# Changing an antibody Fv against biphenyl 2,3-dioxygenase

The target is a bacterial biphenyl 2,3-dioxygenase, possibly just one domain, and its residues carry no prefix: MGFVKVGTVDQAPPGTAKVYEVEGKSIAVCNVGGKFYAIDDACTHDGGSLDQGELDGFEIECPRHAARFDVRSGEVTAPPADDPVTTFNVRVQGNDIELEV

The starting Fv has heavy (H:) and light (L:) chains, each numbered sequentially: VH: EVQLQESGPSLVKPSQTLSLTCSVTGDSITNGPWSWIRKFPGNKLEYMGYIVNQGNTDYHPSLKSRISITRDTSKNQYYLQLNSVTTEDTATYYCARLFSPYWGQGTSVTVSS VL: DIVLTQSPATLSVTPGDSVSLSCRASQSVSKHLHWYQQKSHESPRLLIKYASELLSGIPSRFSGSGSGTDFTLSINSVETEDFGMYFCQQDRTDPLTFGGGTKLEIK

All structures and binding effects here are predictions from computer-built interfaces, not measurements.

1. In the starting design, our first reference, L:Asp94 forms a salt bridge with Lys35. Does arginine in place of L:Asp94 undermine what the reference does well?

Result: Yes, predicted binding falls sharply. The mutant cannot be placed reliably on the target. Reversing the charge probably turns attraction to Lys35 into repulsion.

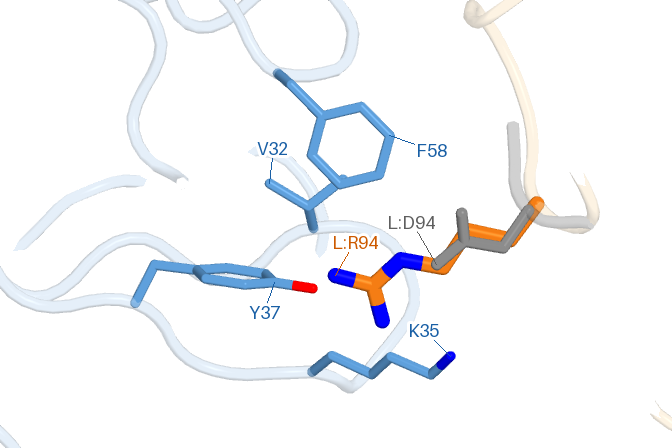
Arginine in place of L:Asp94, overlaid on the reference pose near Lys35, Tyr37 and Phe58, with the old side chain gray, the new orange and target residues blue. In every panel, a dashed line is a polar contact in that particular model; the text counts only contacts that most of the models share.

2. H:Tyr50 rests against Arg72, while L:Arg92 pairs with Asp56 and touches Gly57. Would asparagine in place of H:Tyr50, with histidine in place of L:Arg92, improve our hit?

Result: No, a large predicted setback, with no dependable binding geometry. Losing the ring against Arg72, the charge beside Asp56, or both could be responsible.

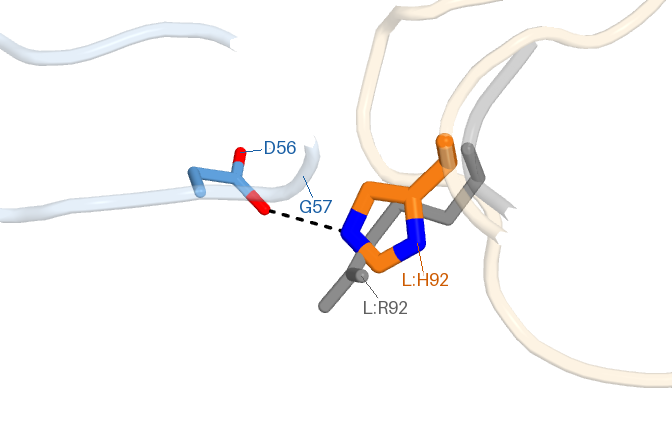
Histidine in place of L:Arg92, with Asp56 and Gly57.

3. L:Ser30 hydrogen-bonds to Asp56, and L:Asp91 forms a salt bridge with Arg72 while lying near the like-charged Asp70. What is the verdict on aspartate in place of L:Ser30 plus tyrosine in place of L:Asp91?

Result: Unfavorable, with much weaker predicted binding and an uncertain pose. One change sets an acid beside an acid and the other removes a salt bridge, so either may hurt.

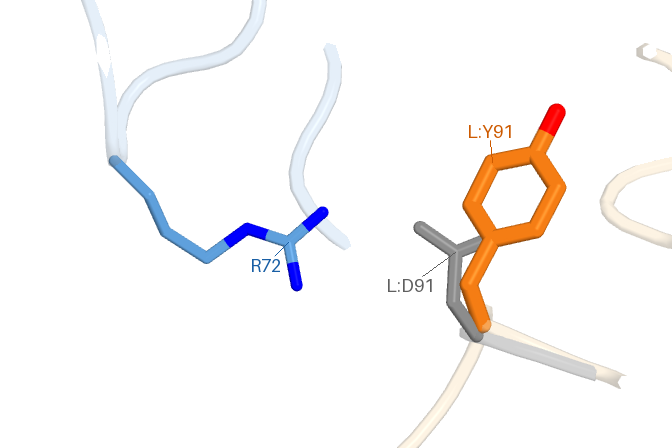
Tyrosine in place of L:Asp91, overlaid on the reference pose with Arg72.

4. H:Asp58 pairs with Lys35, and L:Leu96 grazes Arg72. Is binding gained or reduced with glutamate in place of H:Asp58 and tyrosine in place of L:Leu96?

Result: Greatly reduced, by prediction, and the pose is unresolved. Glutamate keeps the charge, so crowding by tyrosine is a plausible but untested explanation.

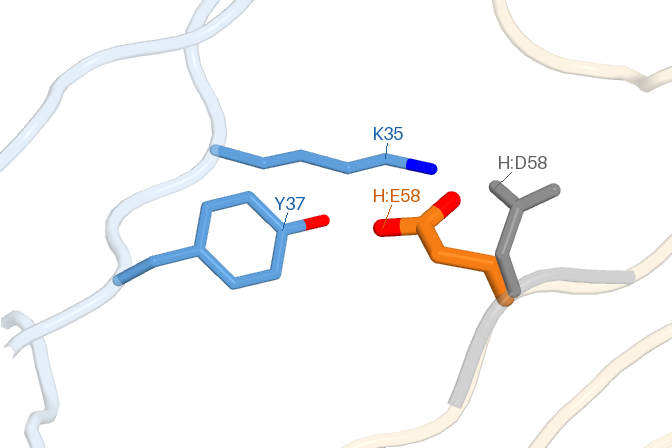
Glutamate in place of H:Asp58, overlaid on the reference pose with Lys35 and Tyr37.

5. H:Asn53 hydrogen-bonds to the backbone of Arg72 and Ser73 and lies against Ser73 and Thr87; L:Asp94 pairs with Lys35. How would binding shift with lysine in place of H:Asn53 and threonine in place of L:Asp94?

Result: It is predicted to weaken, and no clear pose emerges. Lysine may fit the small polar site poorly, and threonine cannot supply the salt bridge.

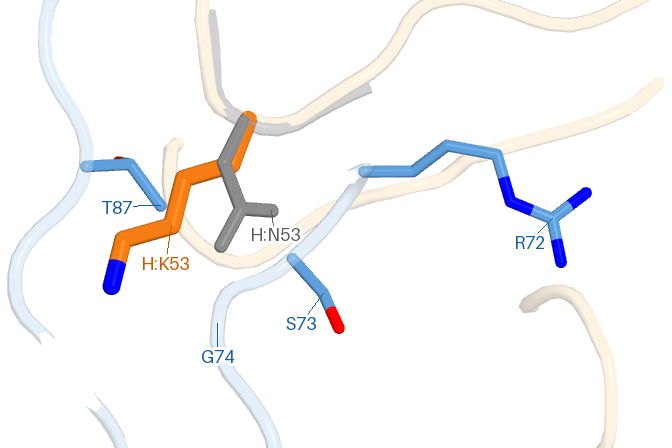
Lysine in place of H:Asn53, with Arg72, Ser73 and Thr87.

6. L:Tyr50 lies against Glu59 and Thr77. Does phenylalanine in place of L:Tyr50 undermine the interface?

Result: Yes, severely in the prediction, leaving the placement doubtful. Only the hydroxyl is removed, so it may suit these polar neighbors, although the reference shows no hydrogen bond from it to the target.

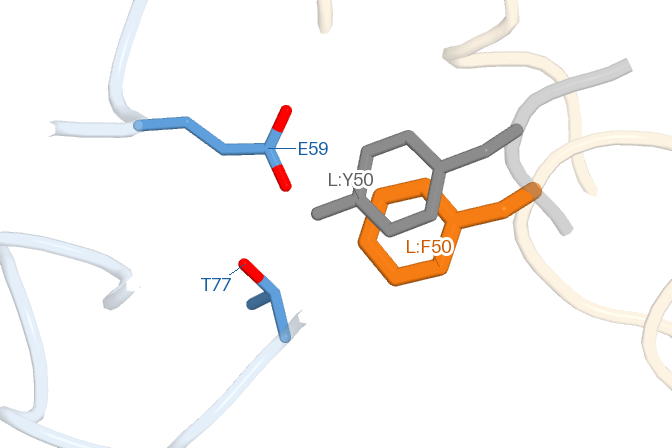
Phenylalanine in place of L:Tyr50, with Glu59 and Thr77.

7. L:Ser30 bonds to Asp56, and L:Asp91 to Arg72. Would valine in place of L:Ser30, with threonine in place of L:Asp91, be an improvement?

Result: No, a predicted setback without a trustworthy pose. Valine has no hydroxyl and threonine no charge, and their effects cannot be separated.

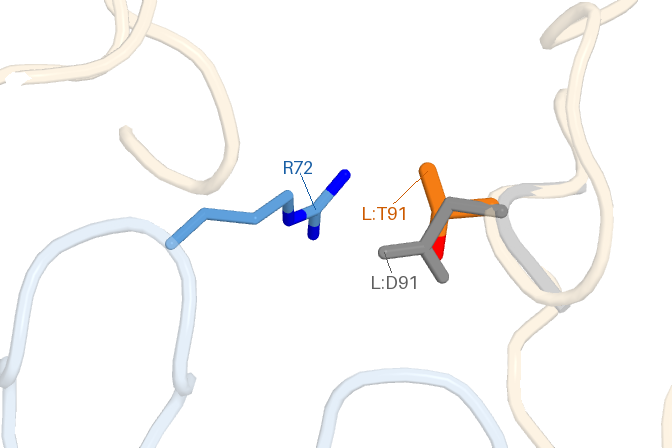
Threonine in place of L:Asp91, overlaid on the reference pose with Arg72.

8. L:Asp91 sits near both Arg72 and Asp70. What is the verdict on glycine in place of L:Asp91 alone?

Result: Unfavorable, with far weaker predicted binding and no settled geometry. The salt bridge to Arg72 apparently outweighs any repulsion from Asp70, though glycine may also loosen the loop.

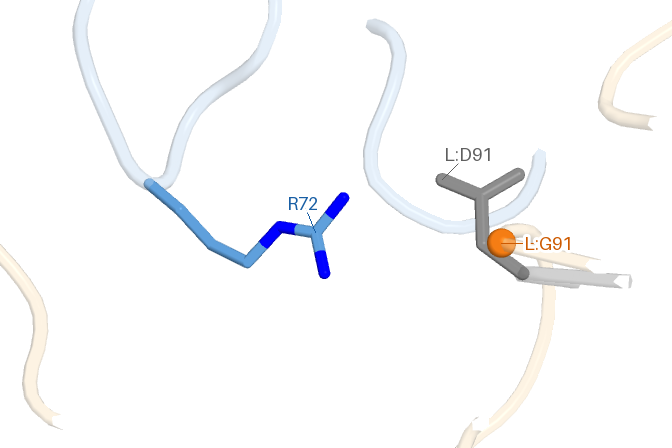
Glycine in place of L:Asp91, with Arg72.

9. H:Arg97 pairs with Glu75. L:His32 hydrogen-bonds to the side chain and backbone of Asp56 and touches Glu59. Is binding gained or reduced with lysine in place of H:Arg97 and asparagine in place of L:His32?

Result: Predicted binding is much reduced, and the pose is unreliable. Both replacements are shorter and may miss their partners despite broadly similar chemistry.

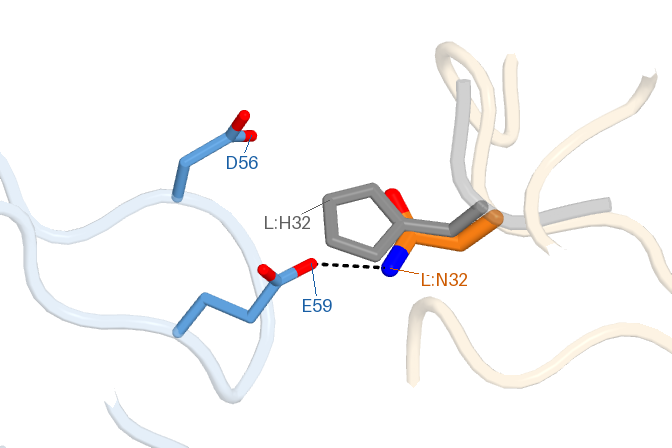
Asparagine in place of L:His32, with Asp56 and Glu59.

10. H:Pro33 rests on Ser73. How would binding shift with glutamate in place of H:Pro33?

Result: It is expected to stay about the same, so the reference stands. Glutamate touches Ser73 and forms a salt bridge with Arg72, and H:Asn53 gains a hydrogen bond to Thr87. The new charge also approaches Asp70, and H:Val52 leaves Arg72, which may cancel the gains.

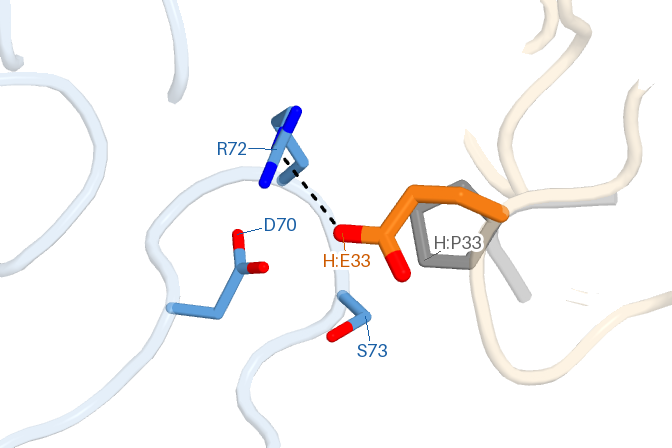
Glutamate in place of H:Pro33, with Asp70, Arg72 and Ser73.

11. L:Ser30 hydrogen-bonds to Asp56. Does aspartate in place of L:Ser30, on its own, undermine the reference?

Result: Yes, predicted binding weakens and the pose becomes uncertain. A hydrogen-bond donor gives way to a charge that probably repels Asp56.

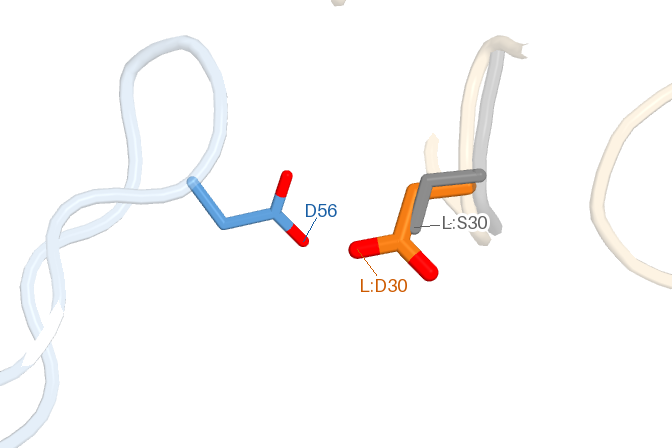
Aspartate in place of L:Ser30, overlaid on the reference pose with Asp56.

12. H:Asn53 holds the Arg72–Ser73 backbone, and H:Arg97 pairs with Glu75. Would glutamate in place of H:Asn53, with lysine in place of H:Arg97, improve our hit?

Result: No, a major predicted setback with no reliable placement. Glutamate lacks asparagine's side-chain donor, but the lysine also appears in the much weaker mutant 9, so the cause stays open.

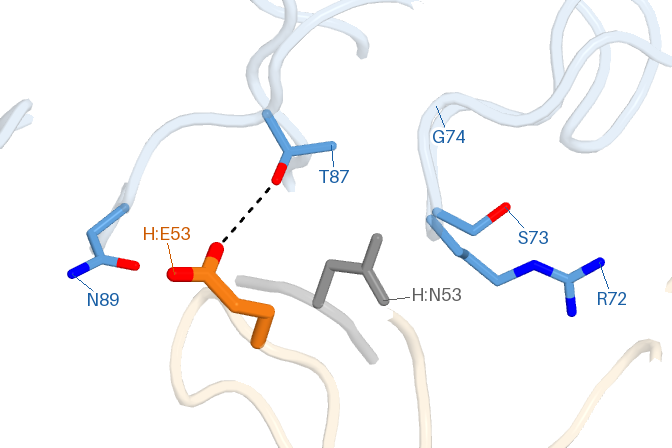
Glutamate in place of H:Asn53, with Arg72, Ser73, Thr87 and Asn89.

13. L:Glu53 only brushes Thr77. What is the verdict on serine in place of L:Glu53?

Result: Favorable, with stronger predicted binding, and this mutant becomes the reference. Serine makes no lasting target contact, and H:Asn53 stops packing against Ser73, so the contacts do not explain the gain. Removing negative charge near an acidic surface may help.

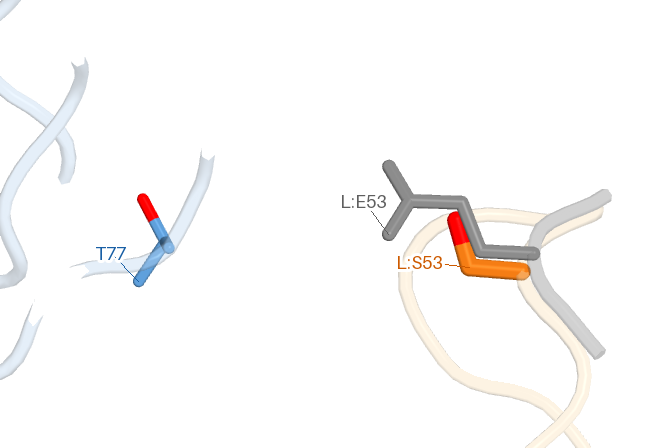
Serine in place of L:Glu53, with Thr77.

14. L:Tyr50 contacts Glu59 and Thr77. Is binding gained or reduced with alanine in place of L:Tyr50?

Result: Sharply reduced in the prediction, with the pose in doubt. Together with mutant 6, this suggests the site needs the whole tyrosine, hydroxyl included.

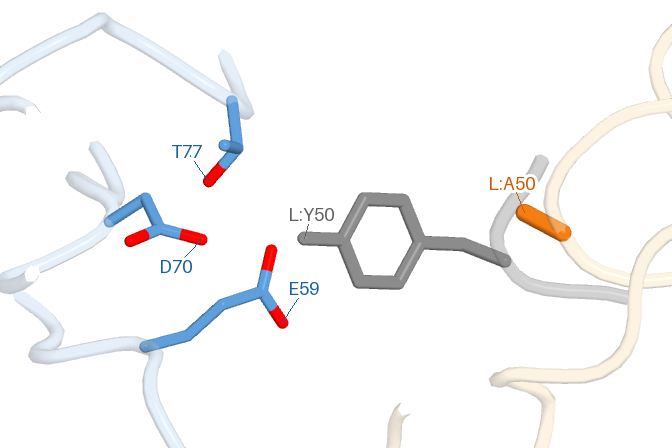
Alanine in place of L:Tyr50, with Glu59, Asp70 and Thr77.

15. In the current reference, H:Pro33 only skims Arg72 and Ser73. How would binding shift with isoleucine in place of H:Pro33?

Result: It is predicted to strengthen greatly, making this the new reference. Isoleucine packs against Arg72. H:Asn53 regains Ser73 and hydrogen-bonds to Thr87, while H:Gln54 reaches Asn89 but loses its bonds to the Ala38 and Val71 backbones, and H:Val52 leaves Tyr37. Isoleucine probably fills space beside Arg72 without bringing a charge toward Asp70, as glutamate does.

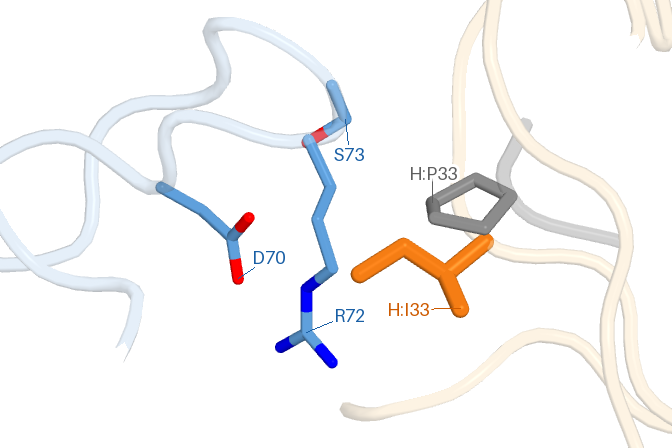
Isoleucine in place of H:Pro33, with Asp70, Arg72 and Ser73.

16. H:Arg97 forms a salt bridge with Glu75. Does methionine in place of H:Arg97 undermine the reference?

Result: Yes, predicted binding weakens. Methionine finds no steady partner. H:Gln54 moves from Asn89 back to Ala38, Val71 and Thr87, but this apparently cannot make up for the lost charge pair.

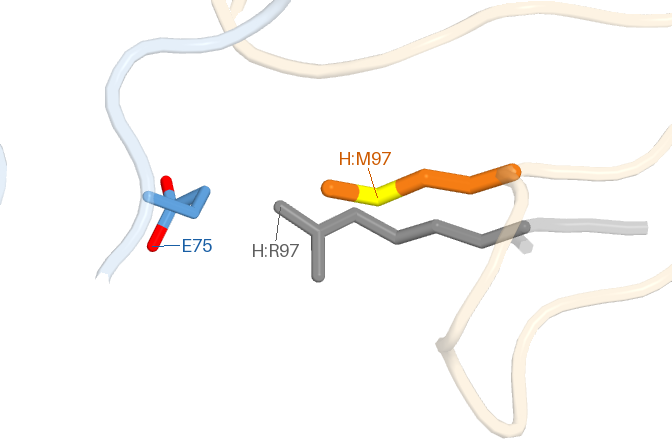
Methionine in place of H:Arg97, with Glu75.

17. H:Asn31 makes only glancing contact with Glu75. Would arginine in place of H:Asn31 improve our hit?

Result: No, the prediction is a lateral move, and the reference stays. H:Ile33 picks up Ser73, but arginine makes no persistent target contact, so its charge probably goes unused.

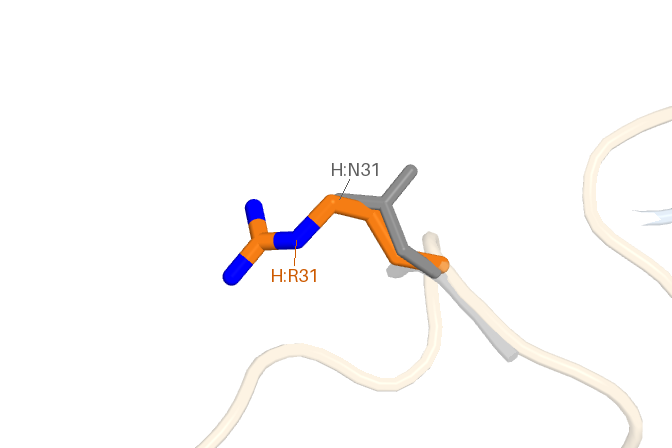
Arginine in place of H:Asn31, with no target residue close enough to draw.

18. H:Asp58 pairs with Lys35, while L:Arg92 pairs with Asp56 and touches Gly57. What is the verdict on glutamate in place of H:Asp58 plus tyrosine in place of L:Arg92?

Result: Favorable, with stronger predicted binding, and both changes are kept. Glutamate retains the salt bridge and adds packing against Lys35. Tyrosine hydrogen-bonds to Asp56 and covers both it and Gly57. H:Ile33 gains Ser73 and H:Gln54 gains Phe88, while L:Asp94 loses Phe58. Extra packing may explain the gain, but neither change can take sole credit. Glutamate's tolerance here casts suspicion on the tyrosine in mutant 4.

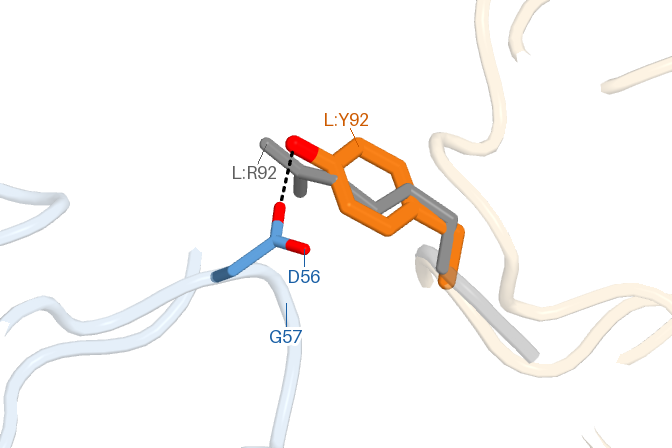
Tyrosine in place of L:Arg92, with Asp56 and Gly57.

Mutant 18 is the best design overall, with a confidently modelled interface and far stronger predicted binding than the start. It carries H:Ile33, H:Glu58, L:Ser53 and L:Tyr92.

Its sequence is: VH: EVQLQESGPSLVKPSQTLSLTCSVTGDSITNGIWSWIRKFPGNKLEYMGYIVNQGNTEYHPSLKSRISITRDTSKNQYYLQLNSVTTEDTATYYCARLFSPYWGQGTSVTVSS VL: DIVLTQSPATLSVTPGDSVSLSCRASQSVSKHLHWYQQKSHESPRLLIKYASSLLSGIPSRFSGSGSGTDFTLSINSVETEDFGMYFCQQDYTDPLTFGGGTKLEIK

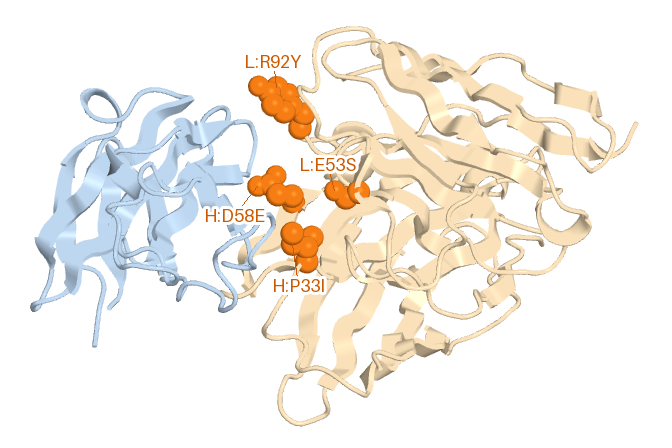
The whole final complex, with the target pale blue, the binder pale orange and side chains that differ from the start as orange spheres.

The predictions favor a binder that surrounds Arg72, with an acid at L:91 and packing from H:Ile33, H:Tyr50 and H:Val52. They also favor acids at L:94 and H:58 for Lys35, and arginine at H:97 for Glu75. Asp56 is served by hydrogen-bond donors at L:Ser30, L:His32 and L:Tyr92, while Glu59 and Thr77 prefer tyrosine at L:50. The amides H:Asn53 and H:Gln54 cover Ser73 and Thr87 through Asn89. Support is less direct for H:50, H:53, H:58, L:32 and L:92, which change only in pairs, and for the unchanged H:52 and H:54.

The predictions argue against placing like charges beside Lys35 or Asp56, removing the salt bridges to Arg72 or Glu75, and trimming L:Tyr50 even by its hydroxyl. At the rim, they prefer serine to glutamate at L:53 and give no reward for arginine at H:31.